The target was an Agenet domain-containing protein from Lamiales, with this sequence: MPVGDKKPVKVESKHKEIEHSYSPGDVVEVSSDEEGFEGAWFVAKIVKKLNDKYLIEYQTLKDDDGRTLLREEVDSLHIRPCPPDVEIVDRFEVGEEVDAFYNDGWWTGIISKLLIKEKYSVYFSASEELIKFNHTDLRVHQNWVNGKWETSKNRKS

The starting design was an 88-residue minibinder: QKKKEEKREDKENEKKQYEKLLEKAQIMLAQLMQRYERIKKEMKEGKGSGSSDKASGKRSIAKLLHKIEHVLKQIAYYKKLLKALEHQ

A model of the two together, with the target as the first chain:
């Protein structure tokens, strides 16, 4: 009798936050729950691991003296790896979620209008901003869920 | 019915859109500045000597200043666009 190989039965997890481990020197992205930072991820470096938090240093965000890079203790729920370049996108479509790089961070927005010369008008609903971007300043929006990357893919359906 | 009329209407609509965005950004700036001044006042009046409380206040100001700088850049950007649209 053949013993069936154990097919990995996909156990639906209960939306638990997966603990992901980071090492000093890792370049990561950091989020904040403070008002005004909804949908924003800032590049940072892991300085060291603390008990249940990490000390991080932002790559561009400065301390209140305007000179030194800001350091912060952040729990793992507000840290993620830098997203992979999983897709080469020739163009984005109106209504598509994207991450736009501006003001030293990646901000989630929605393509509002296609413009000439590979440019886009992007709307940011949290801040109610409308900003024009080159294609190269945009990336596919991805979500870090349970230690895995997911995309908001509606482009080909 | 010419493409000229469509371009003129698009330009006027774009101007109105950026005028609304500028107004919203100016309101946001005023709110952020009020919050910034409130936090500074609370820090000067001595929020206890706990290091956690002082560190939290400093991080809150740093992120708030970053947002204020962003909004100022947006205001300048919208004003630049509106000026360009008016010099036609």

All the structures and binding outcomes that follow came from computation, and none was measured in an experiment.

Trial 1 made K58R+L81E in the binder. K58, in a loop, only grazed target D64, and L81, in helix 2, had no lasting contact with the target. Computed binding went up relative to the start, and the pair became the baseline. R58 formed salt bridges with target D63 and D64, while E81 just reached target K132. Both mutations put a charge near an opposite one, which probably helped, although their shares could not be separated.

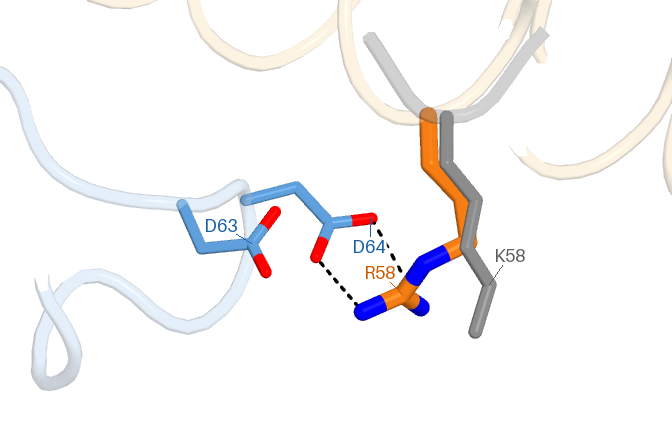
Binder K58R beside target D63 and D64, with the old side chain in gray, the new one in orange and target residues in blue. These views use one predicted model apiece and draw its polar contacts as dashes; the text goes by what most predictions agree on, which may be fewer bonds.

Trial 2 combined K63V+H66F in helix 2. Binder K63 had hydrogen-bonded to target S32, lain against E34 and F37, and formed a salt bridge with E72. Binder H66 had touched target L61 and D104 and hydrogen-bonded to N103. The design ranked far worse than the baseline. It could not be placed reliably on the target, so there were no new contacts to inspect. Removing both sets of polar bonds may have been too costly, but either mutation could have been responsible.

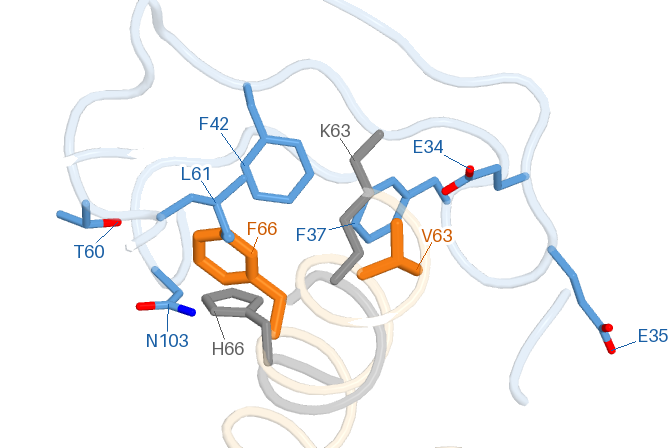
Binder K63V+H66F among target E34, E35, F37, F42, L61 and N103.

In trial 3, R58V+H66T replaced the loop arginine that paired with target D63 and D64, and the histidine that bonded to target N103. Predicted affinity was much lower. No dependable structure of the complex emerged. Valine and threonine are short and branch close to the backbone, so they may have been unable to reach the old partners.

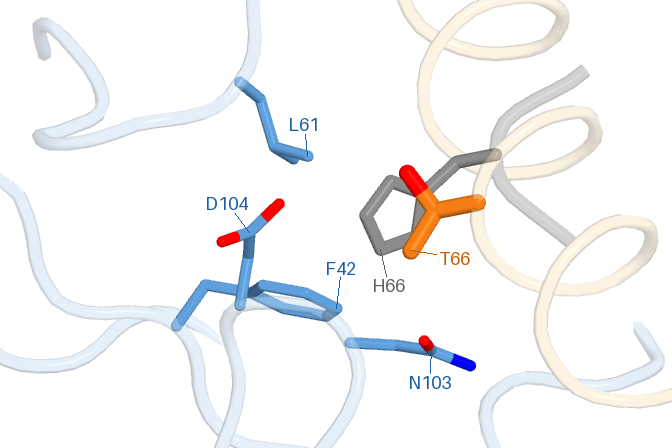
Binder H66T with target F42, L61, N103 and D104.

Trial 4 was R58K+I61A+A62Q, where the loop meets helix 2. All three old residues had touched target D64, with R58 also reaching target D63, and A62 both D63 and L70. This variant scored far below the baseline, and its position on the target was uncertain. Trimming the isoleucine may have removed useful packing, or glutamine may have crowded a space that suited alanine.

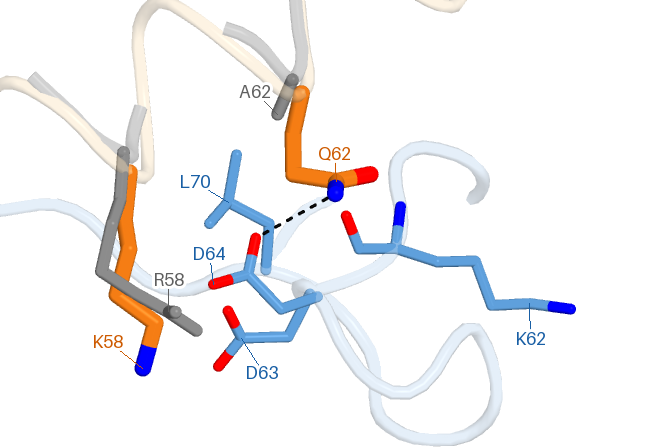
Binder R58K+A62Q near target K62, D63, D64 and L70.

Trial 5 made a single mutation, R58Y, at the arginine bridging to target D63 and D64. Predicted binding was about the same, and the baseline kept R58. The tyrosine rested against target D64 without either salt bridge, while elsewhere binder E14 gained one with target K132. The charge at position 58 therefore seemed dispensable, perhaps because other contacts made up for it.

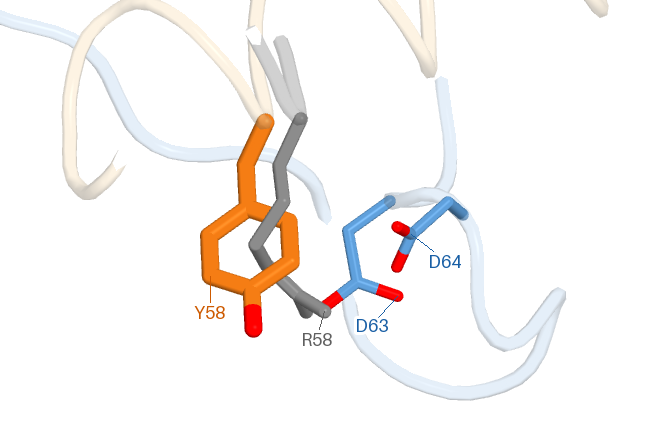
Binder R58Y next to target D63 and D64.

Trial 6 took H66F on its own, replacing the histidine that touched target L61 and D104 and hydrogen-bonded to both the side chain and backbone of N103. The design ranked better and became the baseline. F66 kept contact with target L61 and N103 and added F37, F42 and W107. Burying a nonpolar ring in this largely aromatic pocket apparently outweighed the lost hydrogen bonds. The result also pointed to K63V as the likely source of the damage in trial 2.

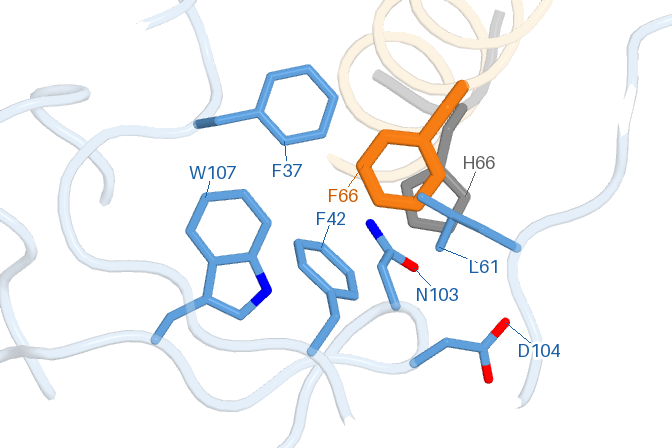
Binder H66F among target F37, F42, L61, N103, D104 and W107.

Trial 7 introduced A62L+L65R in helix 2. The alanine had sat against target D63, D64 and L70, whereas the leucine had only brushed D64. Computed binding went down. Of the alanine's partners, L62 kept only target D64, which R65 scarcely reached and binder I61 no longer touched. A larger residue at 62 may have pushed this end of the helix away, with no salt bridge from the arginine to compensate.

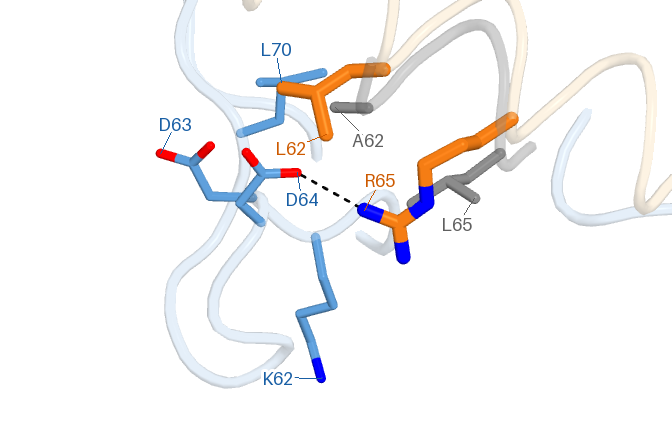
Binder A62L+L65R beside target K62, D63, D64 and L70.

Trial 8 paired M28R+K67M. M28, in helix 1, had made glancing contact with target E35. K67, in helix 2, had hydrogen-bonded to the backbone of that glutamate and leaned on target F37. Predicted affinity was higher, and both mutations were carried forward. R28 formed a salt bridge with target E35, and M67 lay across target G36 and F37. The exchange plausibly matched charge to the acidic side chain and a nonpolar surface to the ring, though neither mutation was tested alone.

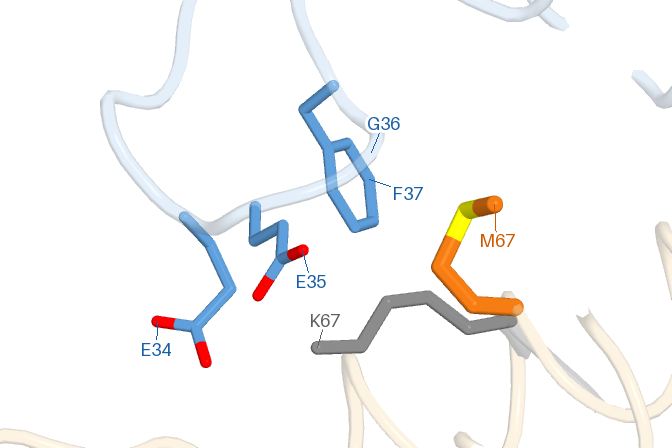
Binder K67M alongside target E34, E35, G36 and F37.

In trial 9, K63L+E81Q neutralized two charges on helix 2. K63 had bonded to target S32, paired with E72 and touched E34, F37 and L70, while E81 by then had a salt bridge with target K132. Predicted binding was far weaker. L63 retained only target F37, Q81 made no stable contact, and binder Q74 lost its hold on target Y102 and I131. Together with trial 2, this suggested that a nonpolar side chain could not replace the lysine's charged tip, although the lost bridge at 81 may also have mattered.

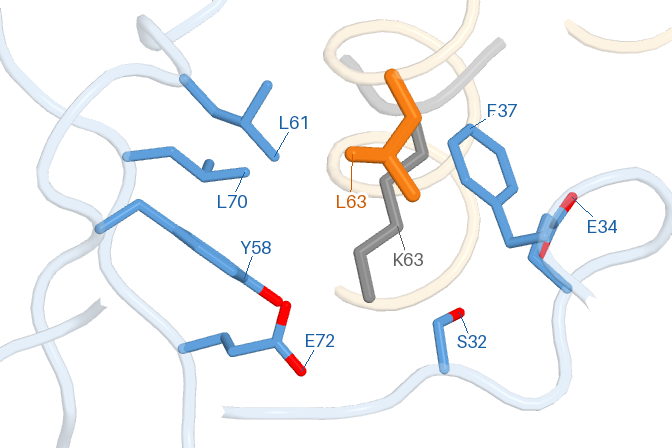
Binder K63L with target S32, E34, F37, Y58, L61, L70 and E72.

Trial 10 made F66W+E81D, changing the phenylalanine in the target's aromatic pocket and the glutamate paired with target K132. The result ranked far worse. W66 touched the same pocket residues and D81 kept the salt bridge, so their own contacts did not explain the drop. However, binder Q74 lost its hydrogen bond to target Y102, and binder Y77 lost target I131 and K132. The larger ring or the shorter acid may have shifted the helix.

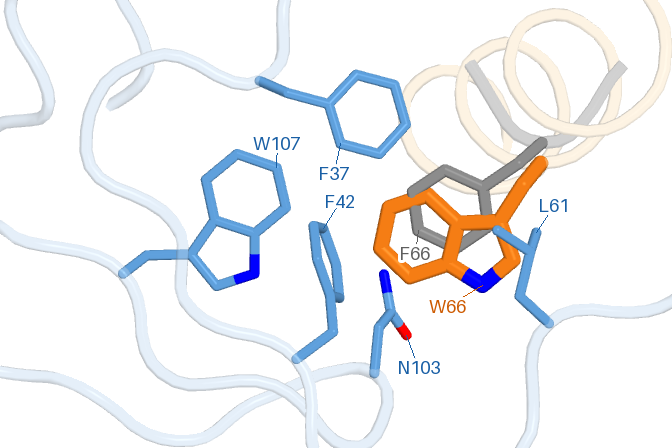
Binder F66W among target F37, F42, L61, N103 and W107.

Trial 11 was E14D+A62Y. E14, in helix 1, had formed a salt bridge with target K132, and A62 had nestled against target D63, D64 and L70. The pair scored below the baseline. D14 lost the bridge and only skimmed target K113. Y62 kept target D64 and L70 but not D63, and binder K63 lost contact with L70. This again fitted a shortage of room at 62, though the shortened acid was another possible cause.

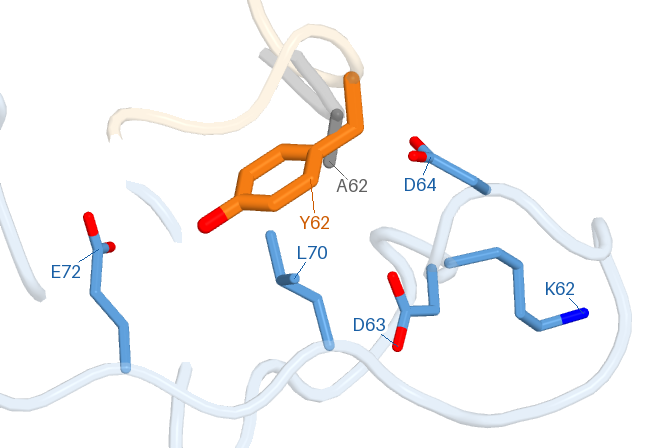
Binder A62Y near target K62, D63, D64, L70 and E72.

Trial 12 brought in L21K+Y77H, both facing a strand of the target. L21, in helix 1, had rested on target L130. Y77, in helix 2, had covered target I131 and hydrogen-bonded to the backbone of K132. Computed binding went down sharply. With no trustworthy arrangement of the complex, the cause remained unclear, but more polar side chains may have suited the strand's leucine and isoleucine poorly.

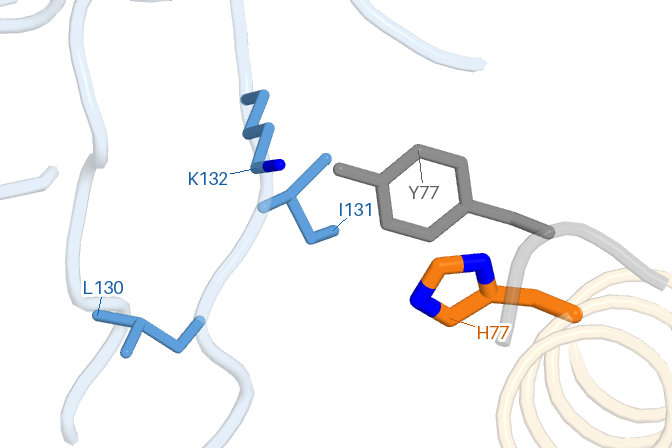
Binder Y77H beside target L130, I131 and K132.

Trial 13 added positive charge along that strand through E14R+Q17R+Y77K. E14 had paired with target K132, Q17 in helix 1 had touched target L130, and Y77 had engaged target I131 and the K132 backbone. Predicted affinity was much lower. R14 found no steady partner, while R17 and K77 hydrogen-bonded to the backbones of target E128 and L130, respectively. Binder L21 also came off target L130. The new bonds apparently did not repay the lost salt bridge and nonpolar packing, and repulsion from target K132 may have contributed.

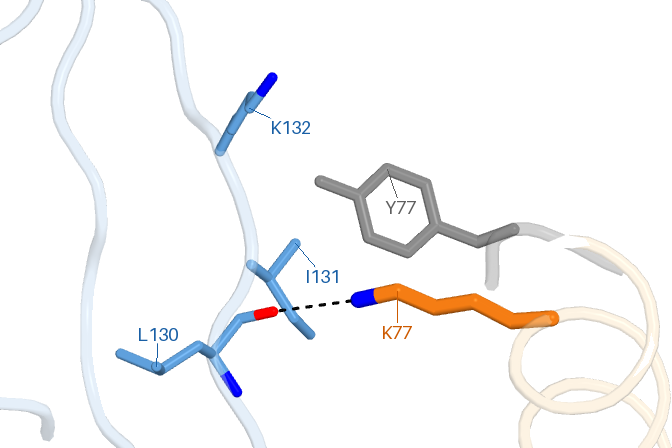
Binder Y77K next to target L130, I131 and K132.

Trial 14 tested H70N alone. This helix 2 histidine had lain against target Y102 and W107 and hydrogen-bonded to N103 and E129. The variant ranked worse than the baseline. N70 merely touched target N103, and binder F66 and Q74 lost their links to target W107 and Y102, respectively. Histidine probably suited this site because its ring could pack against aromatics while also reaching polar partners.

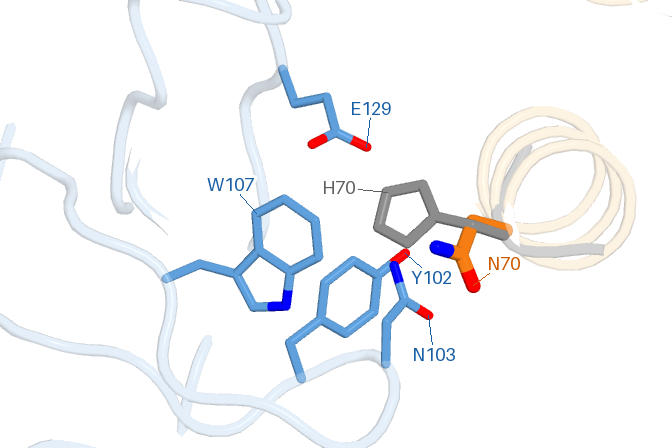
Binder H70N with target Y102, N103, W107 and E129.

Trial 15 combined L32F+R35Q+V71A. Binder R35, in helix 1, had formed salt bridges with target E34 and E35. Neither L32 in the same helix nor V71 in helix 2 had touched the target consistently. Predicted binding was stronger, and all three mutations entered the baseline. F32 settled against target E35, Q35 hydrogen-bonded to it, and A71 stayed out of steady contact. Binder L21, R28 and Q74 gained packing on target E129, S127 and Y102, respectively. The helices may have seated more snugly, but no single mutation could be credited.

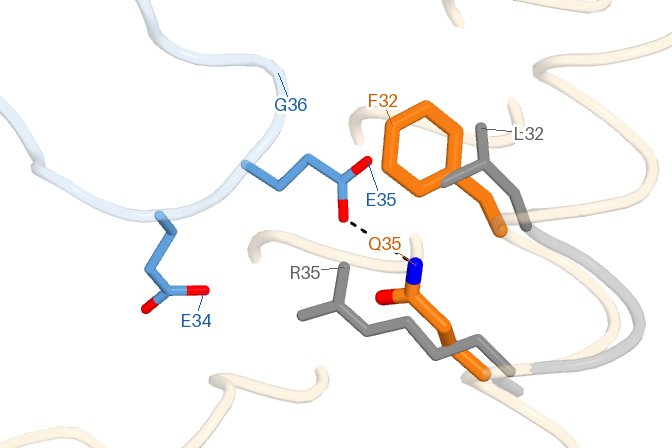
Binder L32F+R35Q alongside target E34, E35 and G36.

Trial 16 made A25V+Q35K+H70S. A25, in helix 1, had no regular partner, Q35 had bonded to target E35, and H70 had touched target Y102 and bonded to N103 and E129. The design scored below the baseline. V25 still lacked a partner, and K35 formed a salt bridge with target E35. S70 kept only the bond to target N103, while binder Q74 and Y77 lost packing on target Y102 and I131, respectively. Given trial 14, losing the histidine ring seemed the likeliest cause.

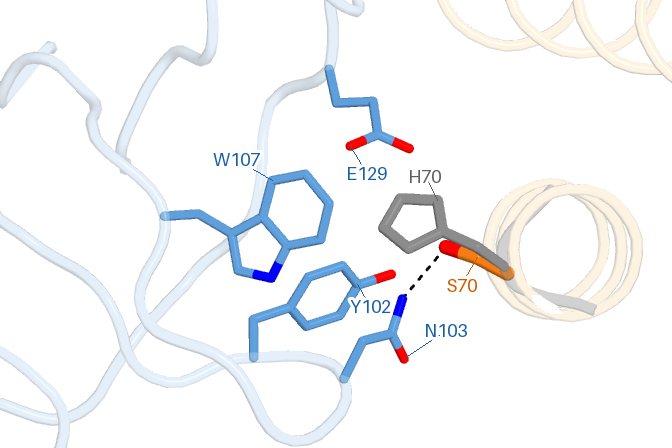
Binder H70S near target Y102, N103, W107 and E129.

The best design overall came from trial 15 and ranked far better than the start, with a confidently predicted interface. It carried M28R+L32F+R35Q+K58R+H66F+K67M+V71A+L81E.

Its sequence was: QKKKEEKREDKENEKKQYEKLLEKAQIRLAQFMQQYERIKKEMKEGKGSGSSDKASGRRSIAKLLFMIEHALKQIAYYKKELKALEHQ

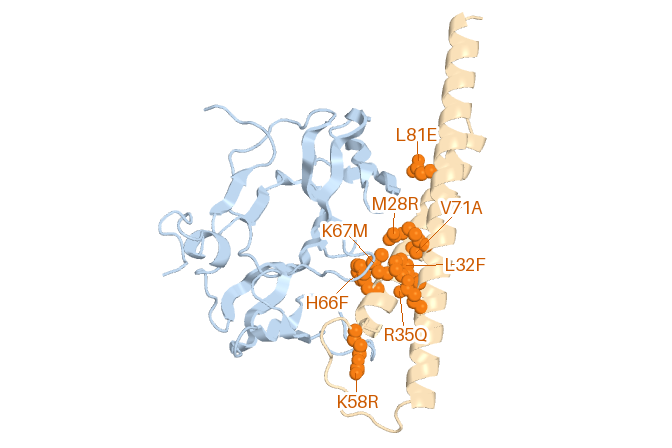
The whole final complex, with the target in pale blue, the binder in pale orange and side chains that differ from the start as orange spheres.

The predictions favored a binder that centered helix 2 on the target's aromatic pocket. The clearest evidence, from single mutations, supported phenylalanine at 66, against target F37, F42, L61 and W107, and histidine at 70, bonding to target N103 and E129. Combined mutations suggested a small residue at 62, lysine at 63 for target S32 and E72, and methionine at 67 over target G36 and F37.

Around that center, the preferred designs met target L130 and I131 with binder L21 and Y77, and target K132 with glutamate at 81. Near target E35, helix 1 did well with arginine at 28, phenylalanine at 32 and glutamine at 35, while loop position 58 accepted arginine or tyrosine. The changes to avoid, mostly judged in combination, were bulk at 62, a nonpolar residue at 63, threonine or tryptophan at 66, small polar residues at 70, and positive charge in place of the nonpolar packing on the target's strand.